# Minibinder mutations at the FlgN interface

A phenylalanine on a helix of FlgN, a bacterial flagellar biosynthesis protein, sits among the isoleucines and glutamines of the site addressed by this 75-residue helical minibinder. All structures and binding outcomes here are computed, and none has been measured.

FlgN target: MDRFIQELIDLIKEEEKVLSAFLNLLNLQKQYLLADEIEQFQSTTQRQDELVNEIKKLENKRIDKVREFASTEGLRDDEITLTHLIEVTLGDVSEELQTMKNNLSKLVEKIHRANRVNEMLIKRSLNFIQKSIDWMIDSSDFTSLYDPNGNTTRQTGTNVIVNKVL

Starting binder: MSKEIAKNAKTLVEALLENSENYLEVAKAVAIVYRALFGQYGDAAKIYEEEAKRFIEVLKKLIELLEKLIKEENL

Predicted starting complex, target first:
């Protein structure tokens, strides 16, 4: 029990660090989107992918730890949660687990909110691109570029594109 | 209007797609962490995951359209 709980605490601390780095990257991406610095925004995607892979590795380690402990105790994996461990532990260990649960929940909520802001900024940029595409499709200049001889197979997909993107 | 406008738009949409795909993977990882630690896969997280998947589909279709516009301009 005590060794398992300490190993779990150590893994959760590592996950918090990686999730915090991911939140910081989302906030940096927000600044690039606000400033229309698309090349700088794009340059963050490799670091973002590295953080995703780190989170996945830590999750696998945690899942393996929980399975080992559950097997030893004759429990199901889904019975061993942080909430359960808080309830069955006492004193400083229970308080530390409670603090970790609160910090992780707040961090994940901050990550969700930061991503929602970035999606809103991305959707705003896409809406502008979509209007530019609509103008190109409805323009006789676009038709002339395709077929200078006046072939009239003009597409009327303006409303379809707008509905699908927005 | 030119193929440069369409190419610039495609580059932007590709960058947005990469970001959305990476966040979808983090959202999945975070939801698994939530279930394992708290015993619950949150309904809000699952709804967000499905919304992200639909948004990714739309971005892929927009890339296909932009590729067609660029190809026809090159001809």

Mutations are in the binder, and each variant is compared with the working design, the best one so far.

## p.Tyr23Gln

Tyr23, in helix 1, hydrogen-bonds to FlgN His112 and lies against Asn115. Scoring places p.Tyr23Gln level with the working design in predicted binding, and it is not adopted. Glutamine only grazes the target, so the original contacts seem dispensable in this background.

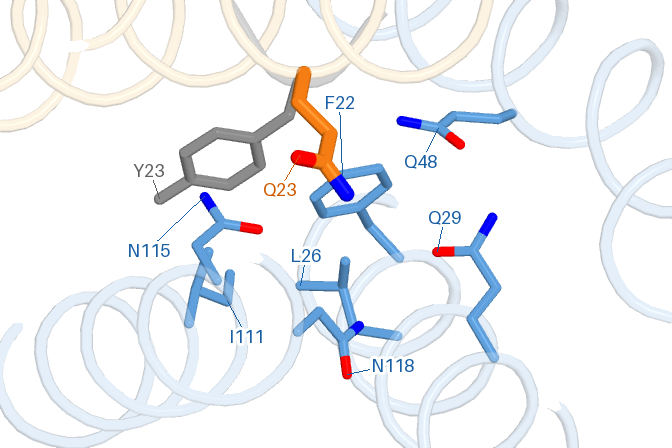
Binder p.Tyr23Gln near FlgN Leu26, Gln29, Gln48, Asn115 and Asn118, with the old side chain gray, the new one orange and target residues blue. In every panel, a dashed line is a polar contact in that particular model; the text counts only contacts that most of the models share.

## p.Glu25Ser, p.Ala29Trp and p.Phe38Tyr

In helix 1, Glu25 forms a salt bridge with FlgN Lys56, Ala29 brushes FlgN Ile55 and Glu59, and Phe38 rests on FlgN Lys101. The combination is likely a setback and is dropped. The complex cannot be modelled reliably, so the lost charge and added bulk are only possible causes.

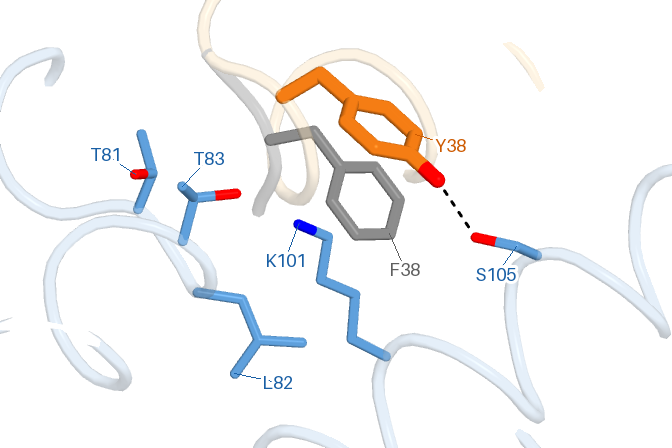
Binder p.Phe38Tyr near FlgN Leu82, Lys101 and Ser105.

## p.Ala15Ser, p.Asn19Val and p.Ala52Met

In helix 1, Ala15 touches FlgN Phe41 and Gln42, while Asn19 touches FlgN Phe41 and hydrogen-bonds to Gln29 and Gln48. Ala52, in helix 2, has no consistent partner. It would seem that these mutations leave predicted affinity higher, and all three enter the working design.

Ser15 keeps the FlgN Gln42 contact, Val19 lies against FlgN Phe41, and Met52 reaches FlgN Glu119. Nonpolar packing may outweigh the lost hydrogen bonds, though no single mutation can be credited.

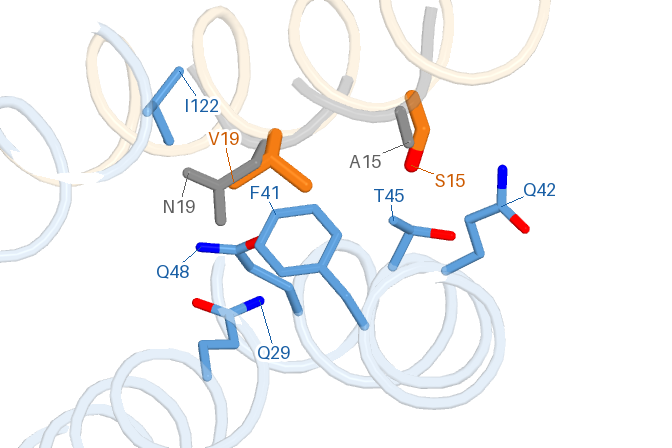
Binder p.Asn19Val and p.Ala15Ser near FlgN Gln29, Phe41, Gln42 and Gln48.

## p.Leu66Asp and p.Glu73Asp

In helix 2, Leu66 covers FlgN Ile133, and Glu73 makes no lasting contact. When both mutations are introduced, modelled binding declines, so neither is kept. Asp66 hardly reaches the isoleucine and Asp73 remains unengaged. A short, charged side chain probably suits this hydrophobic spot poorly.

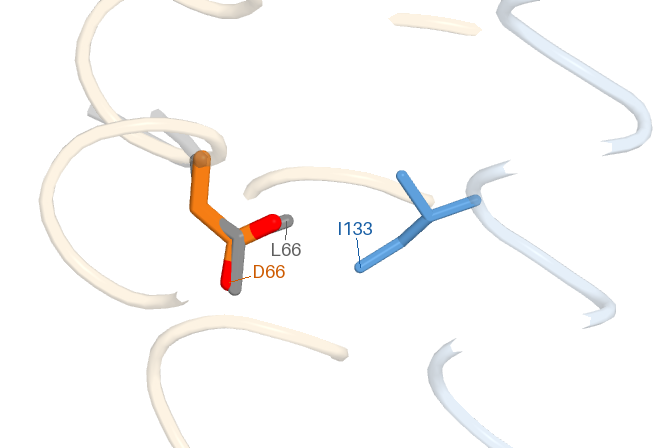
Binder p.Leu66Asp beside FlgN Ile133.

## p.Glu51Ile

Glu51, in helix 2, pairs with FlgN Arg116 but also sits near the like charge of FlgN Glu119. In predicted binding, p.Glu51Ile falls below the working design and is set aside. Isoleucine removes both interactions, suggesting that the salt bridge is worth more than the repulsion costs.

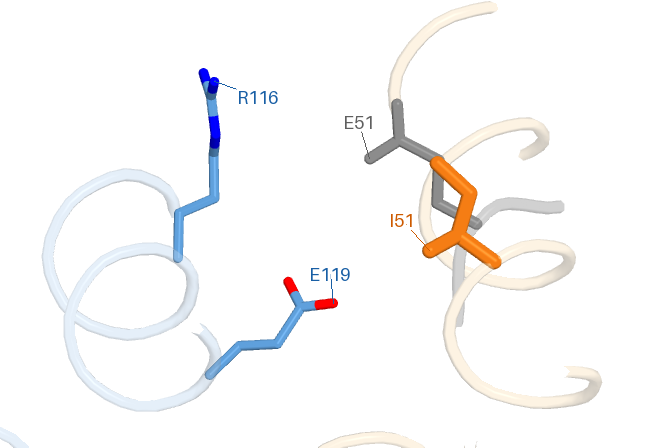
Binder p.Glu51Ile near FlgN Arg116 and Glu119.

## p.Glu18Arg

Glu18, in helix 1, leans on FlgN Thr45, close to the negative Asp49. The mutation is likely an improvement and joins the working design. Arginine keeps the packing, hydrogen-bonds to FlgN Thr45 and forms a salt bridge with Asp49. Turning repulsion into attraction plausibly explains the gain.

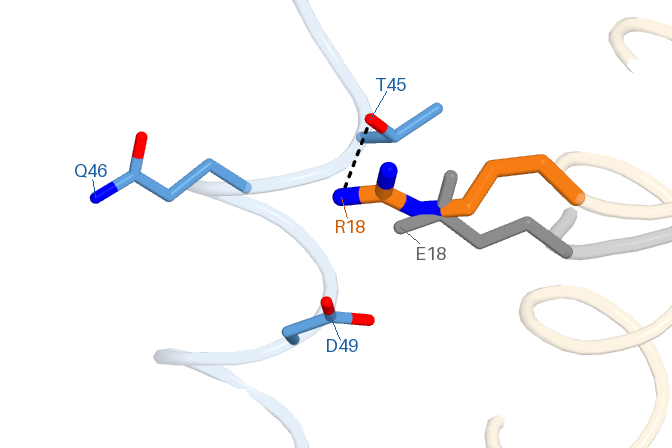
Binder p.Glu18Arg near FlgN Thr45, Gln46 and Asp49.

## p.Glu51Arg

Glu51 still bridges to FlgN Arg116, beside Glu119. It would seem that p.Glu51Arg leaves expected affinity lower, so glutamate stays. The new arginine pairs with FlgN Glu119 but approaches the positive Arg116 and Lys123, apparently a poor exchange.

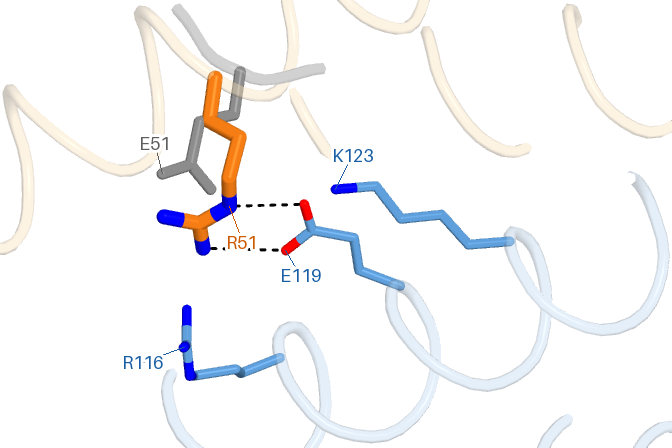
Binder p.Glu51Arg near FlgN Arg116, Glu119 and Lys123.

## p.Leu16Ile, p.Asn22Tyr and p.Ile47Val

In helix 1, Leu16 contacts FlgN Ile122 and Leu126, and Asn22 contacts FlgN Gln48. Ile47, in helix 2, has no regular partner. With these mutations, computed binding declines, and the set is discarded.

Ile16 keeps both contacts and Val47 gains none. Tyr22 spreads across FlgN Thr45, Gln48 and Asp49, while binder Arg18 loses its salt bridge, possibly through crowding.

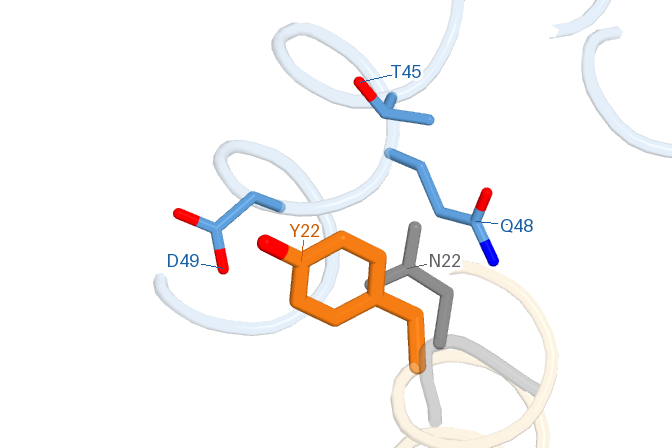
Binder p.Asn22Tyr near FlgN Thr45, Gln48 and Asp49.

## p.Ala36Gly, p.Leu37Asp and p.Tyr48Ser

In helix 1, the backbones of Ala36 and Leu37 hydrogen-bond to FlgN Leu82 and Thr83, respectively, and Leu37 nestles against FlgN Leu82, Lys101, Leu104 and Ser105. Tyr48, in helix 2, covers FlgN His112, Asn115, Arg116 and Glu119. Modelling places this variant below the working design, which is retained.

Gly36 loses its backbone bond. Asp37 hydrogen-bonds to FlgN Leu82 and Thr83 but leaves Leu104, and Ser48 only skims FlgN His112. The new polar contacts probably cannot replace so much packing.

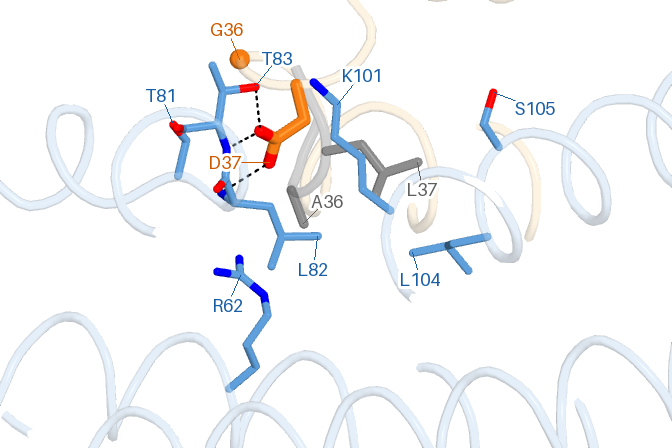
Binder p.Leu37Asp and p.Ala36Gly near FlgN Thr81, Leu82, Thr83 and Leu104.

## p.Asn22His

Asn22 sits against FlgN Gln48, one helical turn from binder Arg18. The mutation is likely a setback and is not kept. Like tyrosine, histidine extends over FlgN Thr45 and Asp49, and Arg18 loses its bonds to both. A ring here appears to displace a more useful neighbour.

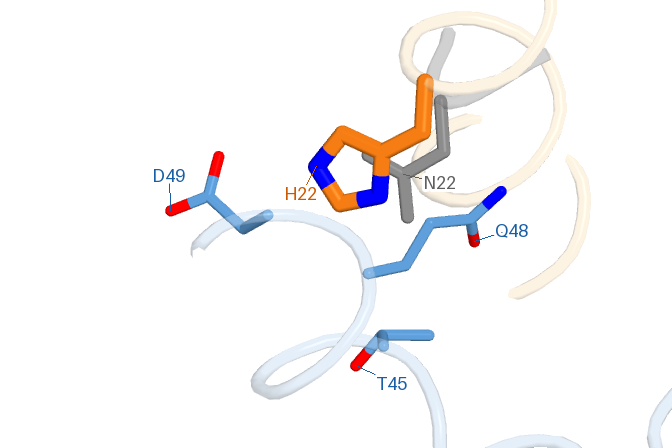
Binder p.Asn22His near FlgN Thr45, Gln48 and Asp49.

## p.Val13Ile, p.Arg35Tyr and p.Glu51Tyr

In helix 1, Val13 touches FlgN Ile129 and Arg35 grazes FlgN Thr81, while Glu51 of helix 2 pairs with FlgN Arg116. It would seem that the trio leaves predicted affinity lower, and it goes no further.

Ile13 adds FlgN Leu126, Tyr35 meets FlgN Asp78, and Tyr51 hydrogen-bonds to FlgN Glu119 and touches Leu166. The cause is not isolated, but the salt bridge to FlgN Arg116 is again missing.

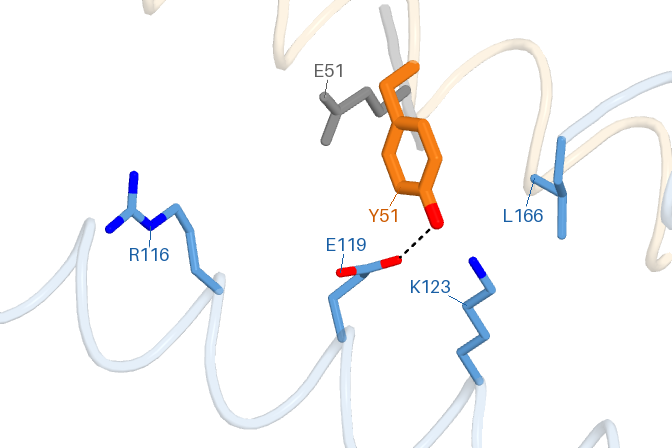
Binder p.Glu51Tyr near FlgN Arg116, Glu119 and Leu166.

## p.Phe55Tyr

Phe55, in helix 2, lies on FlgN Ile122, Lys123 and Leu126. When p.Phe55Tyr is introduced, modelled binding declines, so phenylalanine remains. Tyrosine keeps those partners and adds FlgN Val165, which does not explain the decline. Its hydroxyl may be unwelcome in these largely nonpolar surroundings.

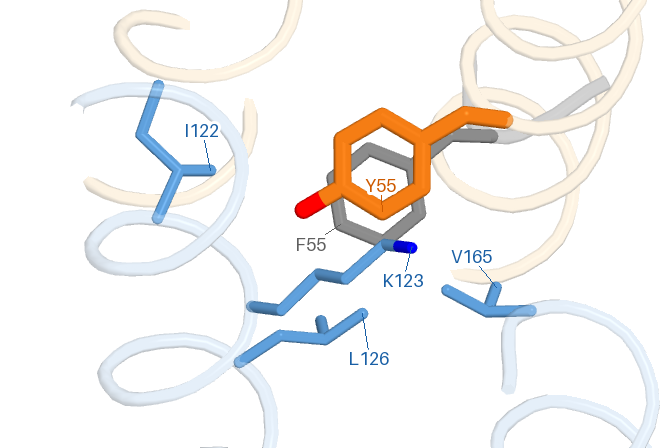
Binder p.Phe55Tyr near FlgN Ile122, Lys123, Leu126 and Val165.

## p.Leu12Ser and p.Ala27Gln

In helix 1, Leu12 spans FlgN Ile38 and Ile129, and Ala27 just reaches FlgN Asn115. The prediction places this pair below the working design, and both are dropped. Ser12 loses FlgN Ile38, while Gln27 makes only glancing contacts. Reduced hydrophobic cover is a plausible cause, though the mutations are not separated.

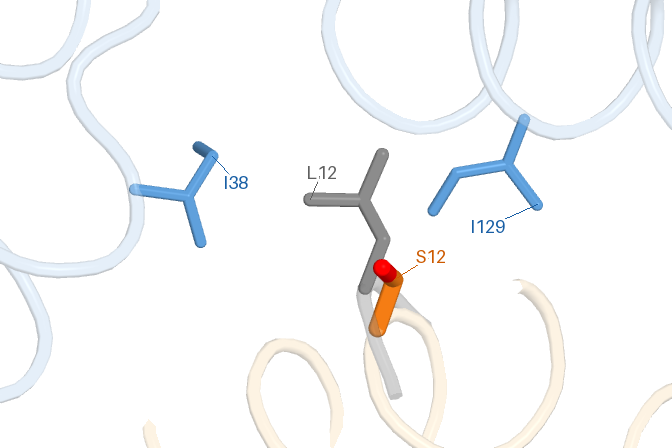
Binder p.Leu12Ser near FlgN Ile38 and Ile129.

## p.Ala44Ser

Ala44, in helix 2, lightly brushes FlgN His112. The mutation is likely a wash, and alanine stays. Serine makes the same faint contact, so its hydroxyl seems to add little.

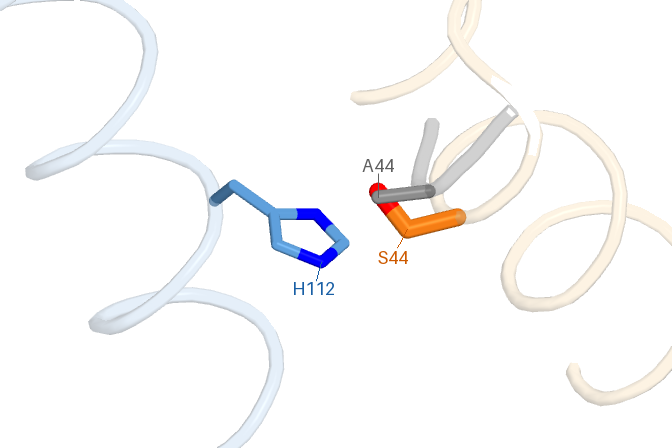
Binder p.Ala44Ser beside FlgN His112.

## p.Ser2Arg and p.Phe55Leu

Ser2, at the start of helix 1, scarcely touches FlgN Met136 and Ser140. Phe55 rests on FlgN Ile122, Lys123 and Leu126. It would seem that the pair leaves computed affinity higher, and both enter the working design.

Arg2 now lies against FlgN Met136 and Ser140, while Leu55 keeps only FlgN Ile122. Longer reach at position 2 or an easier fit at 55 could be responsible.

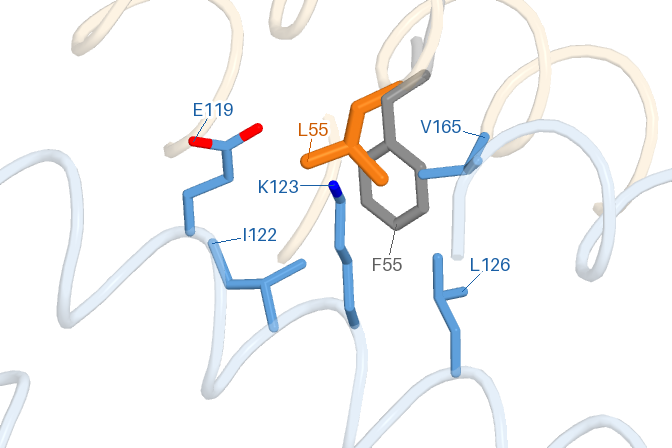
Binder p.Phe55Leu near FlgN Ile122, Lys123 and Leu126.

## p.Leu12Phe

Leu12 still contacts FlgN Ile38 and Ile129. With p.Leu12Phe, predicted binding holds steady, and leucine is retained. The ring also reaches FlgN Phe41 and Ser125, but leucine may already supply the packing that matters.

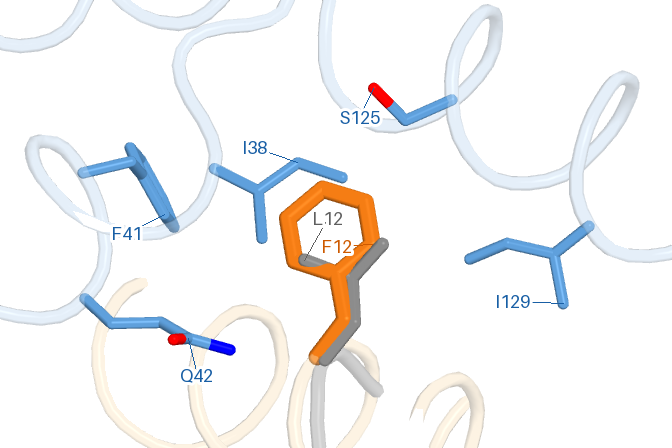
Binder p.Leu12Phe near FlgN Ile38, Phe41, Ser125 and Ile129.

## p.Ala36His, p.Leu37Glu and p.Tyr48Ser

Ala36 and Leu37 make backbone bonds to the FlgN loop region at Leu82 and Thr83, Leu37 also touches FlgN Leu104, and Tyr48 covers FlgN His112, Asn115, Arg116 and Glu119. Modelling puts this variant below the working design, so it is left behind.

His36 loses its backbone bond, Glu37 bonds to the FlgN backbone but leaves Leu104, and Ser48 makes little contact. Lost packing may again contribute, but these three positions are never varied separately.

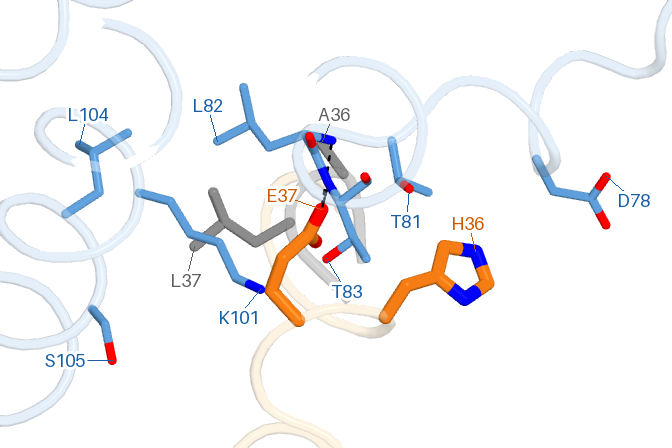
Binder p.Leu37Glu and p.Ala36His near FlgN Asp78, Leu82, Thr83 and Leu104.

## p.Arg2Met

Arg2 lies along FlgN Met136 and Ser140. The mutation is likely a wash, and arginine stays. Methionine contacts FlgN Met136 and Ser139, suggesting that positive charge is unnecessary here.

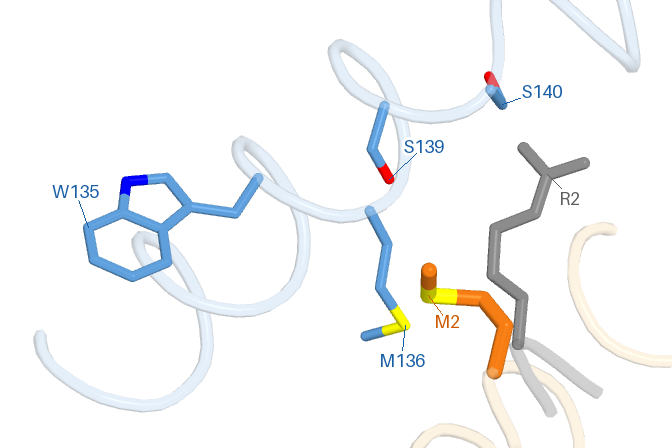
Binder p.Arg2Met near FlgN Met136, Ser139 and Ser140.

## The resulting design

The best design carries p.Ser2Arg, p.Ala15Ser, p.Glu18Arg, p.Asn19Val, p.Ala52Met and p.Phe55Leu. It is predicted to bind far better than the starting binder, with a confidently modelled interface.

Final binder: MRKEIAKNAKTLVESLLRVSENYLEVAKAVAIVYRALFGQYGDAAKIYEEEMKRLIEVLKKLIELLEKLIKEENL

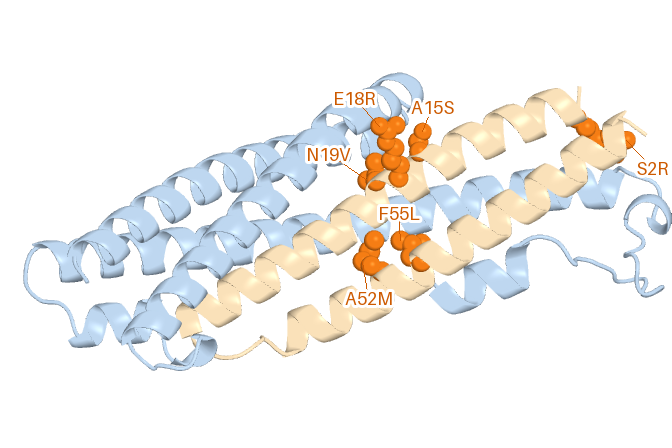
The final complex, with FlgN pale blue, the binder pale orange and side chains that differ from the start as orange spheres.

## What FlgN wants from a binder

The predictions favor matched charges at two binder positions: Arg18 opposite FlgN Asp49, and Glu51 opposite FlgN Arg116. These have the clearest support from single mutations. They also favor keeping a compact Asn22, which seems to leave room for Arg18.

The modelled interface otherwise rests largely on hydrophobic side chains. Binder position 12 takes leucine or phenylalanine against FlgN Ile38 and Ile129. Binder Leu16, Val19 and Leu55 cover FlgN Phe41 and Ile122, and binder Leu66 covers FlgN Ile133. Binder Ala36 and Leu37 hold the backbone of FlgN Leu82 and Thr83, while binder Tyr48 and Met52 lie against FlgN Glu119. Position 2 accepts arginine or methionine beside FlgN Met136.

The predictions disfavor rings at binder position 22, tyrosine at 55 and loss of the acid at 51. On weaker evidence from combined mutations, they also disfavor serine at 12 or 48 and acids at 37 or 66. Extra contacts alone do not ensure better predicted binding, especially when they cost an existing salt bridge.